Engineer: The target is the ribonuclease VapC from Cyanophyceae: MGILDAIQGTRIYLDTNIWIYALEGYPPFVQDLTQLFQSIDQGNLSIVTSELSLAEVLVKPFQNQDLAQETTYKQLISNSQNLTVIPVSRQVLIEAAQLRASINIKLADAIHAATALLTQCSTFLTNDQRFRSIPNLSVILLSQINSP

The starting binder is a nanobody: ELQLVESGGGLVQAGGSLTVSCAASGSSFILMSLGWSRQAPGKERELVAEIRPDGRANYADTVKGRFTISRDNAKNTLYLQMNSLKPEDTAMYYCAAGLGLHFSLESAQYWGQGTQVTVSG

Computed backbone of the complex, before any changes:
Amino acid sequence: MGILDAIQGTRIYLDTNIWIYALEGYPPFVQDLTQLFQSIDQGNLSIVTSELSLAEVLVKPFQNQDLAQETTYKQLISNSQNLTVIPVSRQVLIEAAQLRASINIKLADAIHAATALLTQCSTFLTNDQRFRSIPNLSVILLSQINSP
Amino acid sequence: ELQLVESGGGLVQAGGSLTVSCAASGSSFILMSLGWSRQAPGKERELVAEIRPDGRANYADTVKGRFTISRDNAKNTLYLQMNSLKPEDTAMYYCAAGLGLHFSLESAQYWGQGTQVTVSG
């Protein structure tokens, strides 16, 4: 039972850690993420993320003065044929505030969730269980897919 | 689906140079570690060189100092510059790709059909 069986619909939100796992080829998830990106390349899925994801992934390359990884993440998290990177707009921030008013979540998590909701993503892919508490967000935890 | 097509192979004299390339189609190229492998008739396939998404490269001892692997993420293209070629370098050269920072022949998910390099003495 693979990641493609767990996904609902065709518009998939990826939070920050999914990008990190994919670039690193993190062994527990590399097979599932390979299947995901194969389906994206085939045109069967489209993916959405926030410009916030870029800010989050760049911290470690900046700390390490790793110009190669910095450049790679900037190229990776950019608009392309099957990837939409959503600005952190006023509308996203208002929605994030509404979420935080009713749920005890961090601002960064609320921005990711608000972005997925406003862009009508059918699946929110993460490994953070806290997103399951967000109403109307269809969360898939990567660690719970296809565990041998 | 990421598709890989090699080109640039041919006949070259010993001591000569040749560049082979691998064109990729698909948006996932930038996430991939990429590699060149080669297989001579009657021999096992061997890894020649690999390059990570961030551009860091590793080489087999048999080609170190003579071959250079590079990638152009804007053009979805992988290159292998081969200098000081020897008859022992004669082989079918295959490009391969796998997700993440570490490449291995066992974990590669995508393969090209190969391009022949022949080095005559």

How does it sit?

Analyst: Mostly against helices. Every structure and binding verdict here comes from computation, not experiment. Numbering each chain sequentially, CDR1 meets target Phe37, Asp41 and Leu76, CDR2 reaches target Asp66 and Thr72, and CDR3 lies along target Leu23, Glu24 and the helix carrying Thr34.

Engineer: Binder Ser28 hydrogen-bonds to target Asp41, and binder Leu31 nestles against target Ala22, Leu23, Phe37 and Leu76. Weaker or stronger with S28R and L31Y?

Analyst: Weaker, by prediction. The mutant has no reliable placement. Both side chains grow, so crowding is plausible, but neither can be blamed alone.

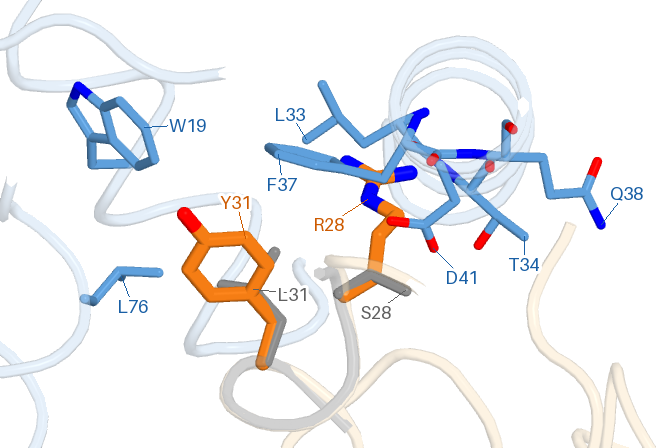
S28R and L31Y overlaid on the parent's pose near target Phe37, Asp41 and Leu76, with old side chains gray, new ones orange and target residues blue. Throughout, dashed lines are the polar contacts of just the one model drawn; the text counts only contacts that most of the models share.

Engineer: Would L31V alone, in that same hydrophobic patch, be worth keeping?

Analyst: No, predicted binding declines. No dependable pose emerges; valine may be too short to fill leucine's space.

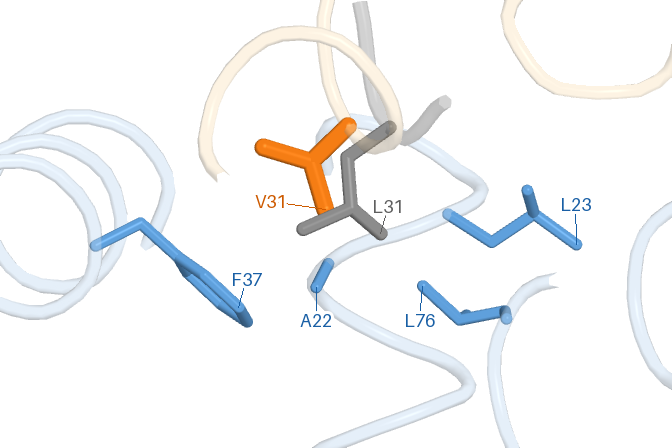
L31V beside target Ala22, Leu23, Phe37 and Leu76.

Engineer: Binder Ser27 also hydrogen-bonds to target Asp41. Would I regret ordering S27G with L31F?

Analyst: Probably; modelled binding gets worse, and the docking is uncertain. Glycine removes a bonding hydroxyl, while phenylalanine may be too broad for the patch.

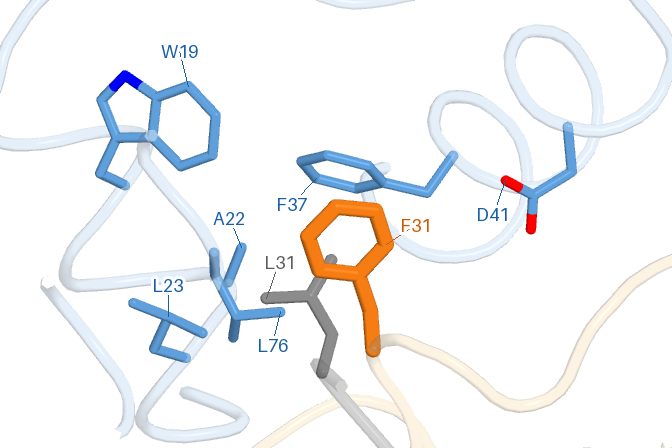
L31F among target Trp19, Ala22, Leu23, Phe37 and Leu76.

Engineer: Binder Arg56 forms a salt bridge with target Asp66. Evaluate L31I with R56H.

Analyst: Predicted affinity decreases, with no trustworthy pose. Histidine is shorter and mostly neutral, so it probably forfeits the bridge, and isoleucine's branch near the backbone may fit poorly.

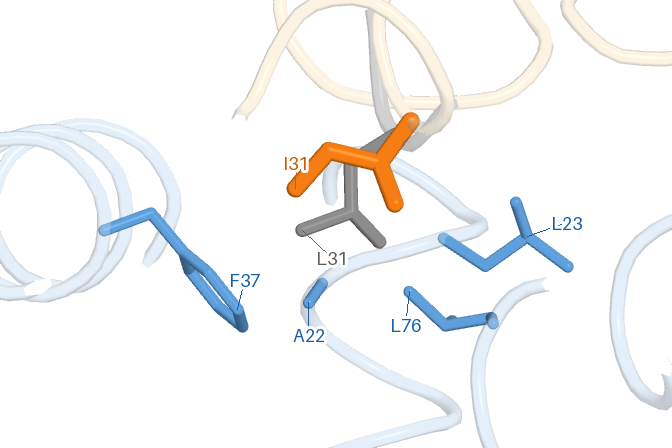
L31I facing target Ala22, Leu23, Phe37 and Leu76.

Engineer: At those same positions, which way does binding move with L31E and R56W?

Analyst: Downward, in the prediction. The placement is unresolved, but burying a charge among hydrophobic residues and giving up a salt bridge could both be costly.

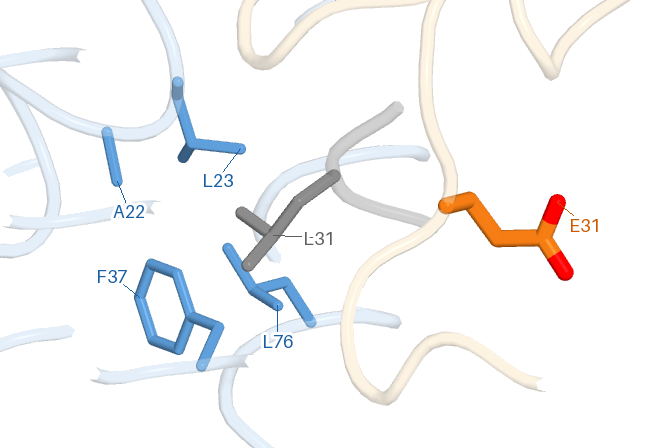
L31E with target Ala22, Leu23, Phe37 and Leu76.

Engineer: Binder Ile30 rests on target Gln75 and Leu76. How would I30S fare against the parent, still our starting design?

Analyst: Far worse, by prediction, and without a settled pose. Small, polar serine presumably cannot replace isoleucine's packing against that helix.

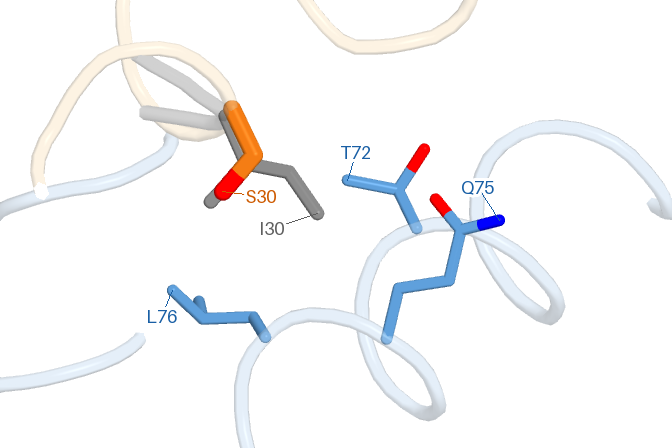
I30S overlaid on the parent's pose near target Thr72, Gln75 and Leu76.

Engineer: Binder Gly100 only grazes the target from Ala22 to Gly25. Weaker or stronger with G100I?

Analyst: Predicted to be weaker. No clear pose results. The loop may need glycine's small size or backbone freedom to lie so near the target.

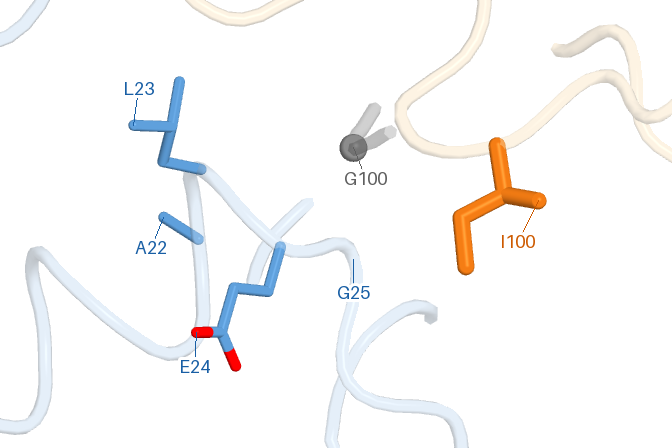
G100I overlaid on the parent's pose beside target Ala22, Leu23, Glu24 and Gly25.

Engineer: Binder Leu101 makes backbone hydrogen bonds with target Leu23 and Glu24, and leans on that glutamate. Would L101R be worth keeping?

Analyst: Yes, predicted binding improves greatly, and this mutant becomes the parent. Arginine retains the backbone bond to target Leu23, though not the one to Glu24. It still lies against Glu24 and adds a salt bridge to it, the likely source of the gain.

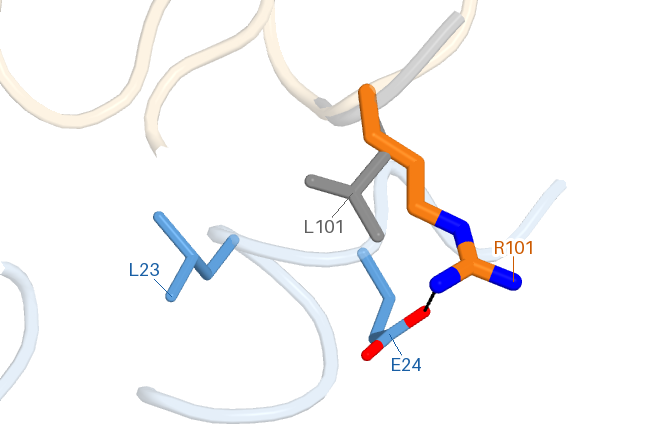
L101R beside target Leu23 and Glu24.

Engineer: In this parent, binder Ser28 touches target Phe37 as well as bonding to Asp41, and binder Ile30 still meets target Gln75 and Leu76. Would I regret S28Y with I30Q?

Analyst: Probably; computed binding gets much worse. The tyrosine contacts target Phe37, Ile40 and Leu76 but drops the Asp41 bonds, and the glutamine keeps only Leu76. Binder Asn73 also loses its hydrogen bond to target Gln75. The added packing apparently cannot compensate.

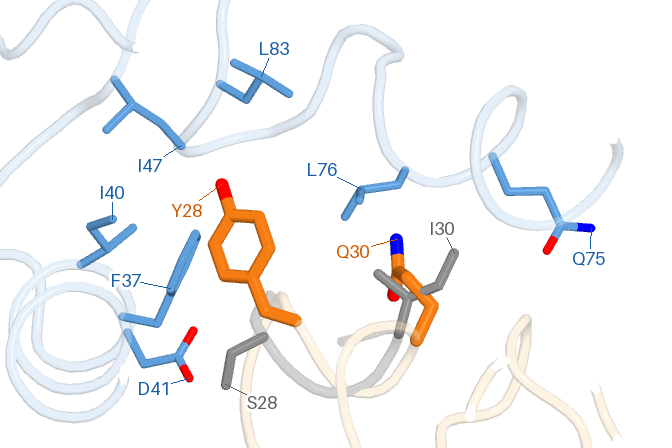
S28Y and I30Q near target Phe37, Ile40, Asp41, Gln75 and Leu76.

Engineer: Binder Arg52 and Gly98 make no consistent contact with the target. What do R52S and G98I do to affinity?

Analyst: Predicted affinity increases, so both mutations carry forward. Neither new residue holds a steady contact either, so contacts don't explain it. An effect on loop shape is possible.

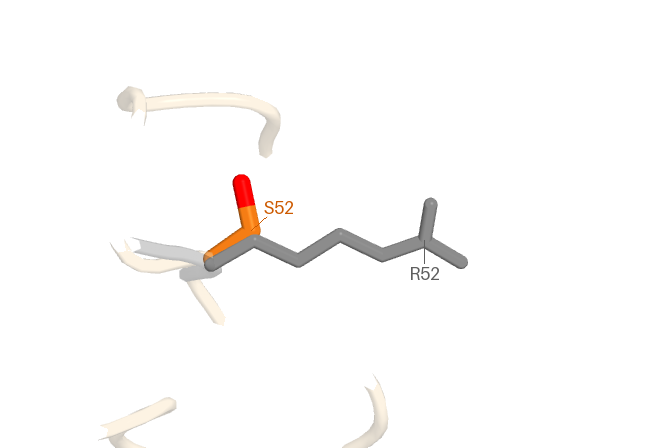
R52S, with no target residue close enough to be drawn.

Engineer: S28H and R101Y replace the binder's partners for target Asp41 and Glu24. Which direction does binding take?

Analyst: Sharply downward, as modelled. Histidine keeps a hydrogen bond to target Asp41, but the backbone bond goes. Tyrosine bonds to target Gln69 and gives up the Glu24 salt bridge, while binder Asn73 loses target Gln75. These polar losses probably outweigh the new contacts.

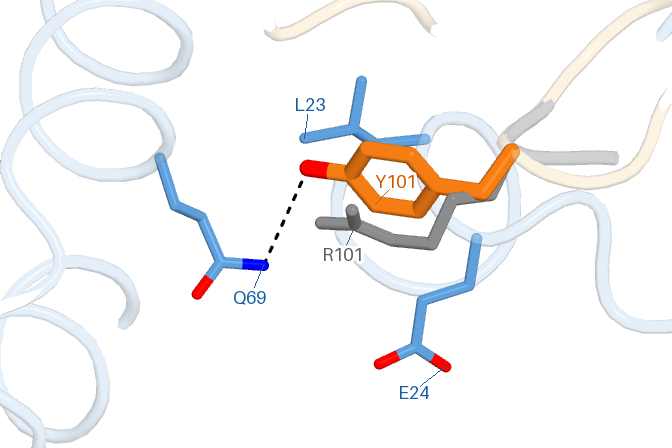
R101Y near target Leu23, Glu24 and Gln69.

Engineer: Binder Gly26 just brushes target Asp41, which binder Ser28 bonds to. How would G26P with S28Y fare?

Analyst: Likely worse than the parent. Proline stays in marginal contact, and tyrosine trades the Asp41 bonds for packing against target Ile40 and Ile47, alongside Phe37. Binder Asn73 again loses its bond. This suggests serine suits position 28, though proline may contribute to the decline.

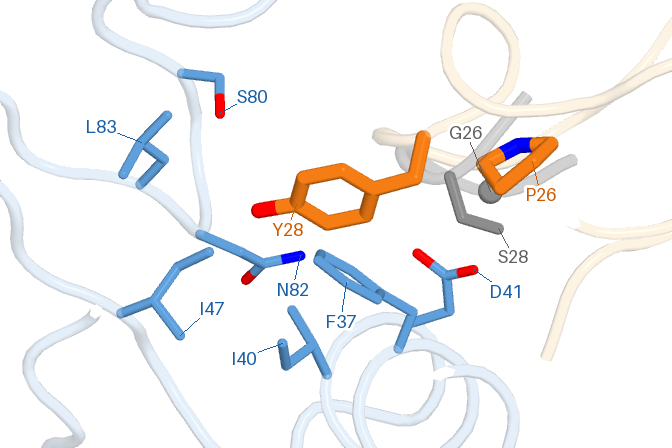
G26P and S28Y near target Phe37, Ile40, Asp41 and Ile47.

Engineer: And G26K alone, at that lightly touching glycine: weaker or stronger?

Analyst: Much weaker, the prediction says. Lysine lies against target Asp41 and bonds to its backbone, but binder Ser27 loses its bonds to that aspartate and binder Ser28 loses its backbone bond. The new contact seems to disrupt a better arrangement next door.

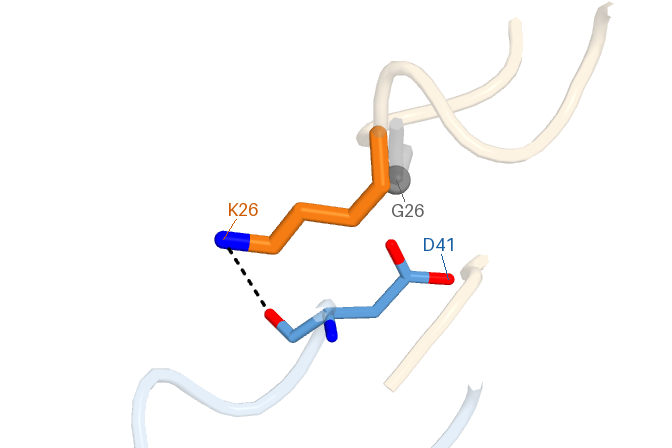
G26K beside target Asp41.

Engineer: Back to binder Leu31 in the hydrophobic patch and binder Gly100 skimming target Ala22 to Gly25. Would L31W with G100I be worth adopting?

Analyst: No, expected binding declines steeply, and no convincing pose appears. Both mutations add bulk where room is probably scarce.

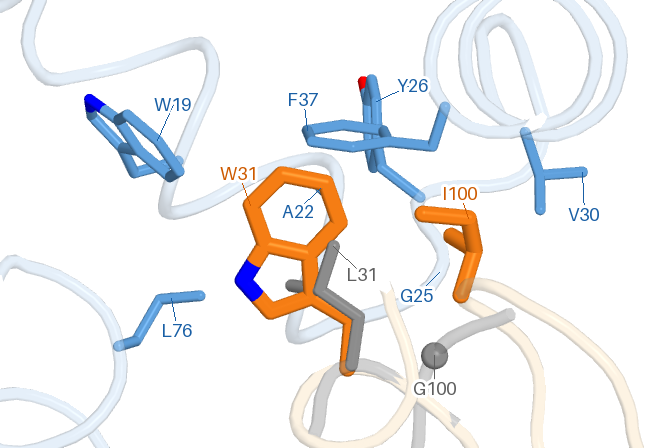
L31W and G100I overlaid on the parent's pose near target Trp19, Ala22, Gly25, Phe37 and Leu76.

Engineer: Binder Met32 has no lasting target contact, while binder Asp54 touches target Ala68 and sits near the like charge of target Asp66. Would I regret ordering M32Y with D54F?

Analyst: No, predicted binding improves, and both join the parent. Phenylalanine packs against target Leu23, Ala68, Gln69 and Thr72, while tyrosine only skims target Phe37. Binder Pro53 regains a backbone bond to target Thr72, and binder Leu99 regains contact with target Thr34. Replacing repulsion with packing is a plausible reason, though the mutations aren't separated.

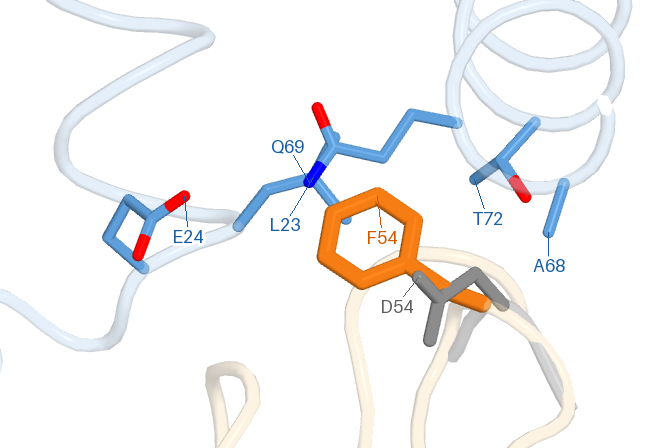
D54F among target Leu23, Ala68, Gln69 and Thr72.

Engineer: Evaluate S28I with R101L, again replacing the serine bonded to target Asp41 and the arginine paired with target Glu24.

Analyst: Computed affinity decreases greatly. Isoleucine keeps only the contact with target Phe37, and leucine cannot form the salt bridge. Binder Glu1 also loses target Gln38 and Gln42, and binder Ser27 loses target Asn82. Weakening the hold on both acidic residues likely explains it.

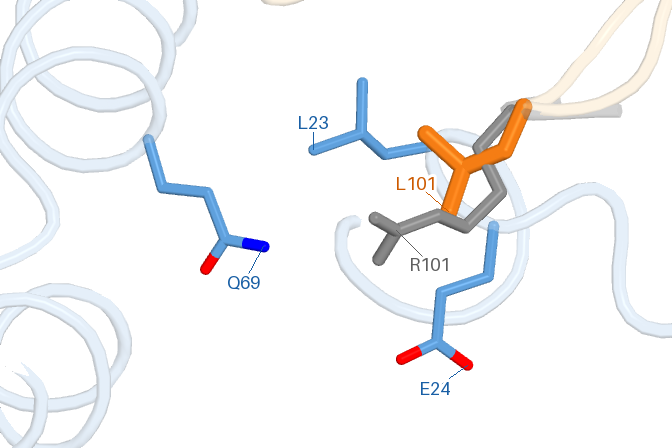
R101L near target Leu23, Glu24 and Gln69.

Engineer: With R101L alone, replacing just that salt-bridging arginine, which way does binding go?

Analyst: Downward, by prediction. Leucine keeps the backbone bond to target Leu23 and still touches Glu24, but the bridge is gone, and binder Phe54 loses target Ala68. The decline is smaller than with S28I included, suggesting that the serine and the arginine each matter.

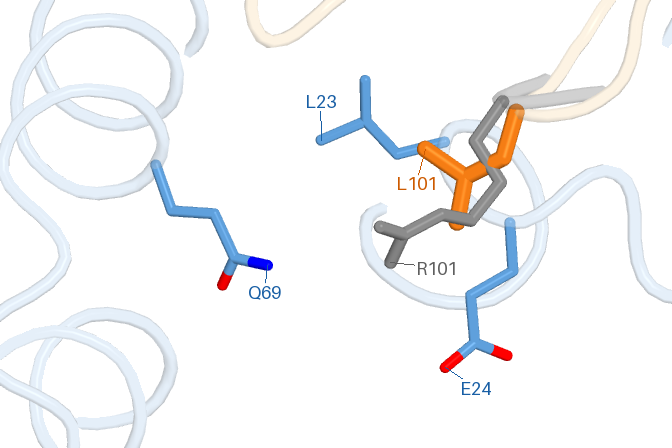
R101L alongside target Leu23, Glu24 and Gln69.

Engineer: Which design ranks best overall?

Analyst: The one carrying M32Y, R52S, D54F, G98I and L101R: ELQLVESGGGLVQAGGSLTVSCAASGSSFILYSLGWSRQAPGKERELVAEISPFGRANYADTVKGRFTISRDNAKNTLYLQMNSLKPEDTAMYYCAAILGRHFSLESAQYWGQGTQVTVSG

It is predicted to bind far better than the start, with a confidently modelled interface.

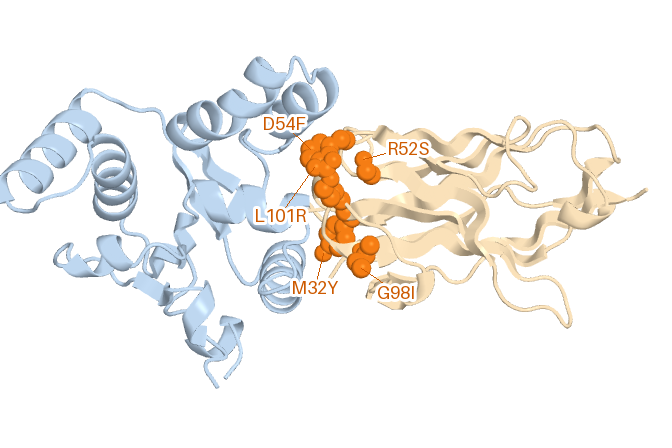
The whole final complex, with the target pale blue, the binder pale orange and side chains that differ from the start as orange spheres.

Engineer: What does this target want from a binder?

Analyst: The predictions favor polar partners for its acidic residues: binder Ser27 and Ser28 for target Asp41, and binder Arg101 for target Glu24. Binder Arg56 pairs with target Asp66, though its contribution is never isolated.

They also favor closely fitted hydrophobic side chains: binder Ile30 against target Leu76, binder Leu31 in the patch around target Phe37, and binder Leu99 along target Val30, Leu33 and Thr34. On the binder, Phe54 with Tyr32, and Ser52 with Ile98, are supported only as pairs.

They argue against enlarging binder Gly26 or Gly100, shrinking Ile30 to a polar residue, reshaping Leu31, or trading the bonds to target Asp41 and Glu24 for extra packing.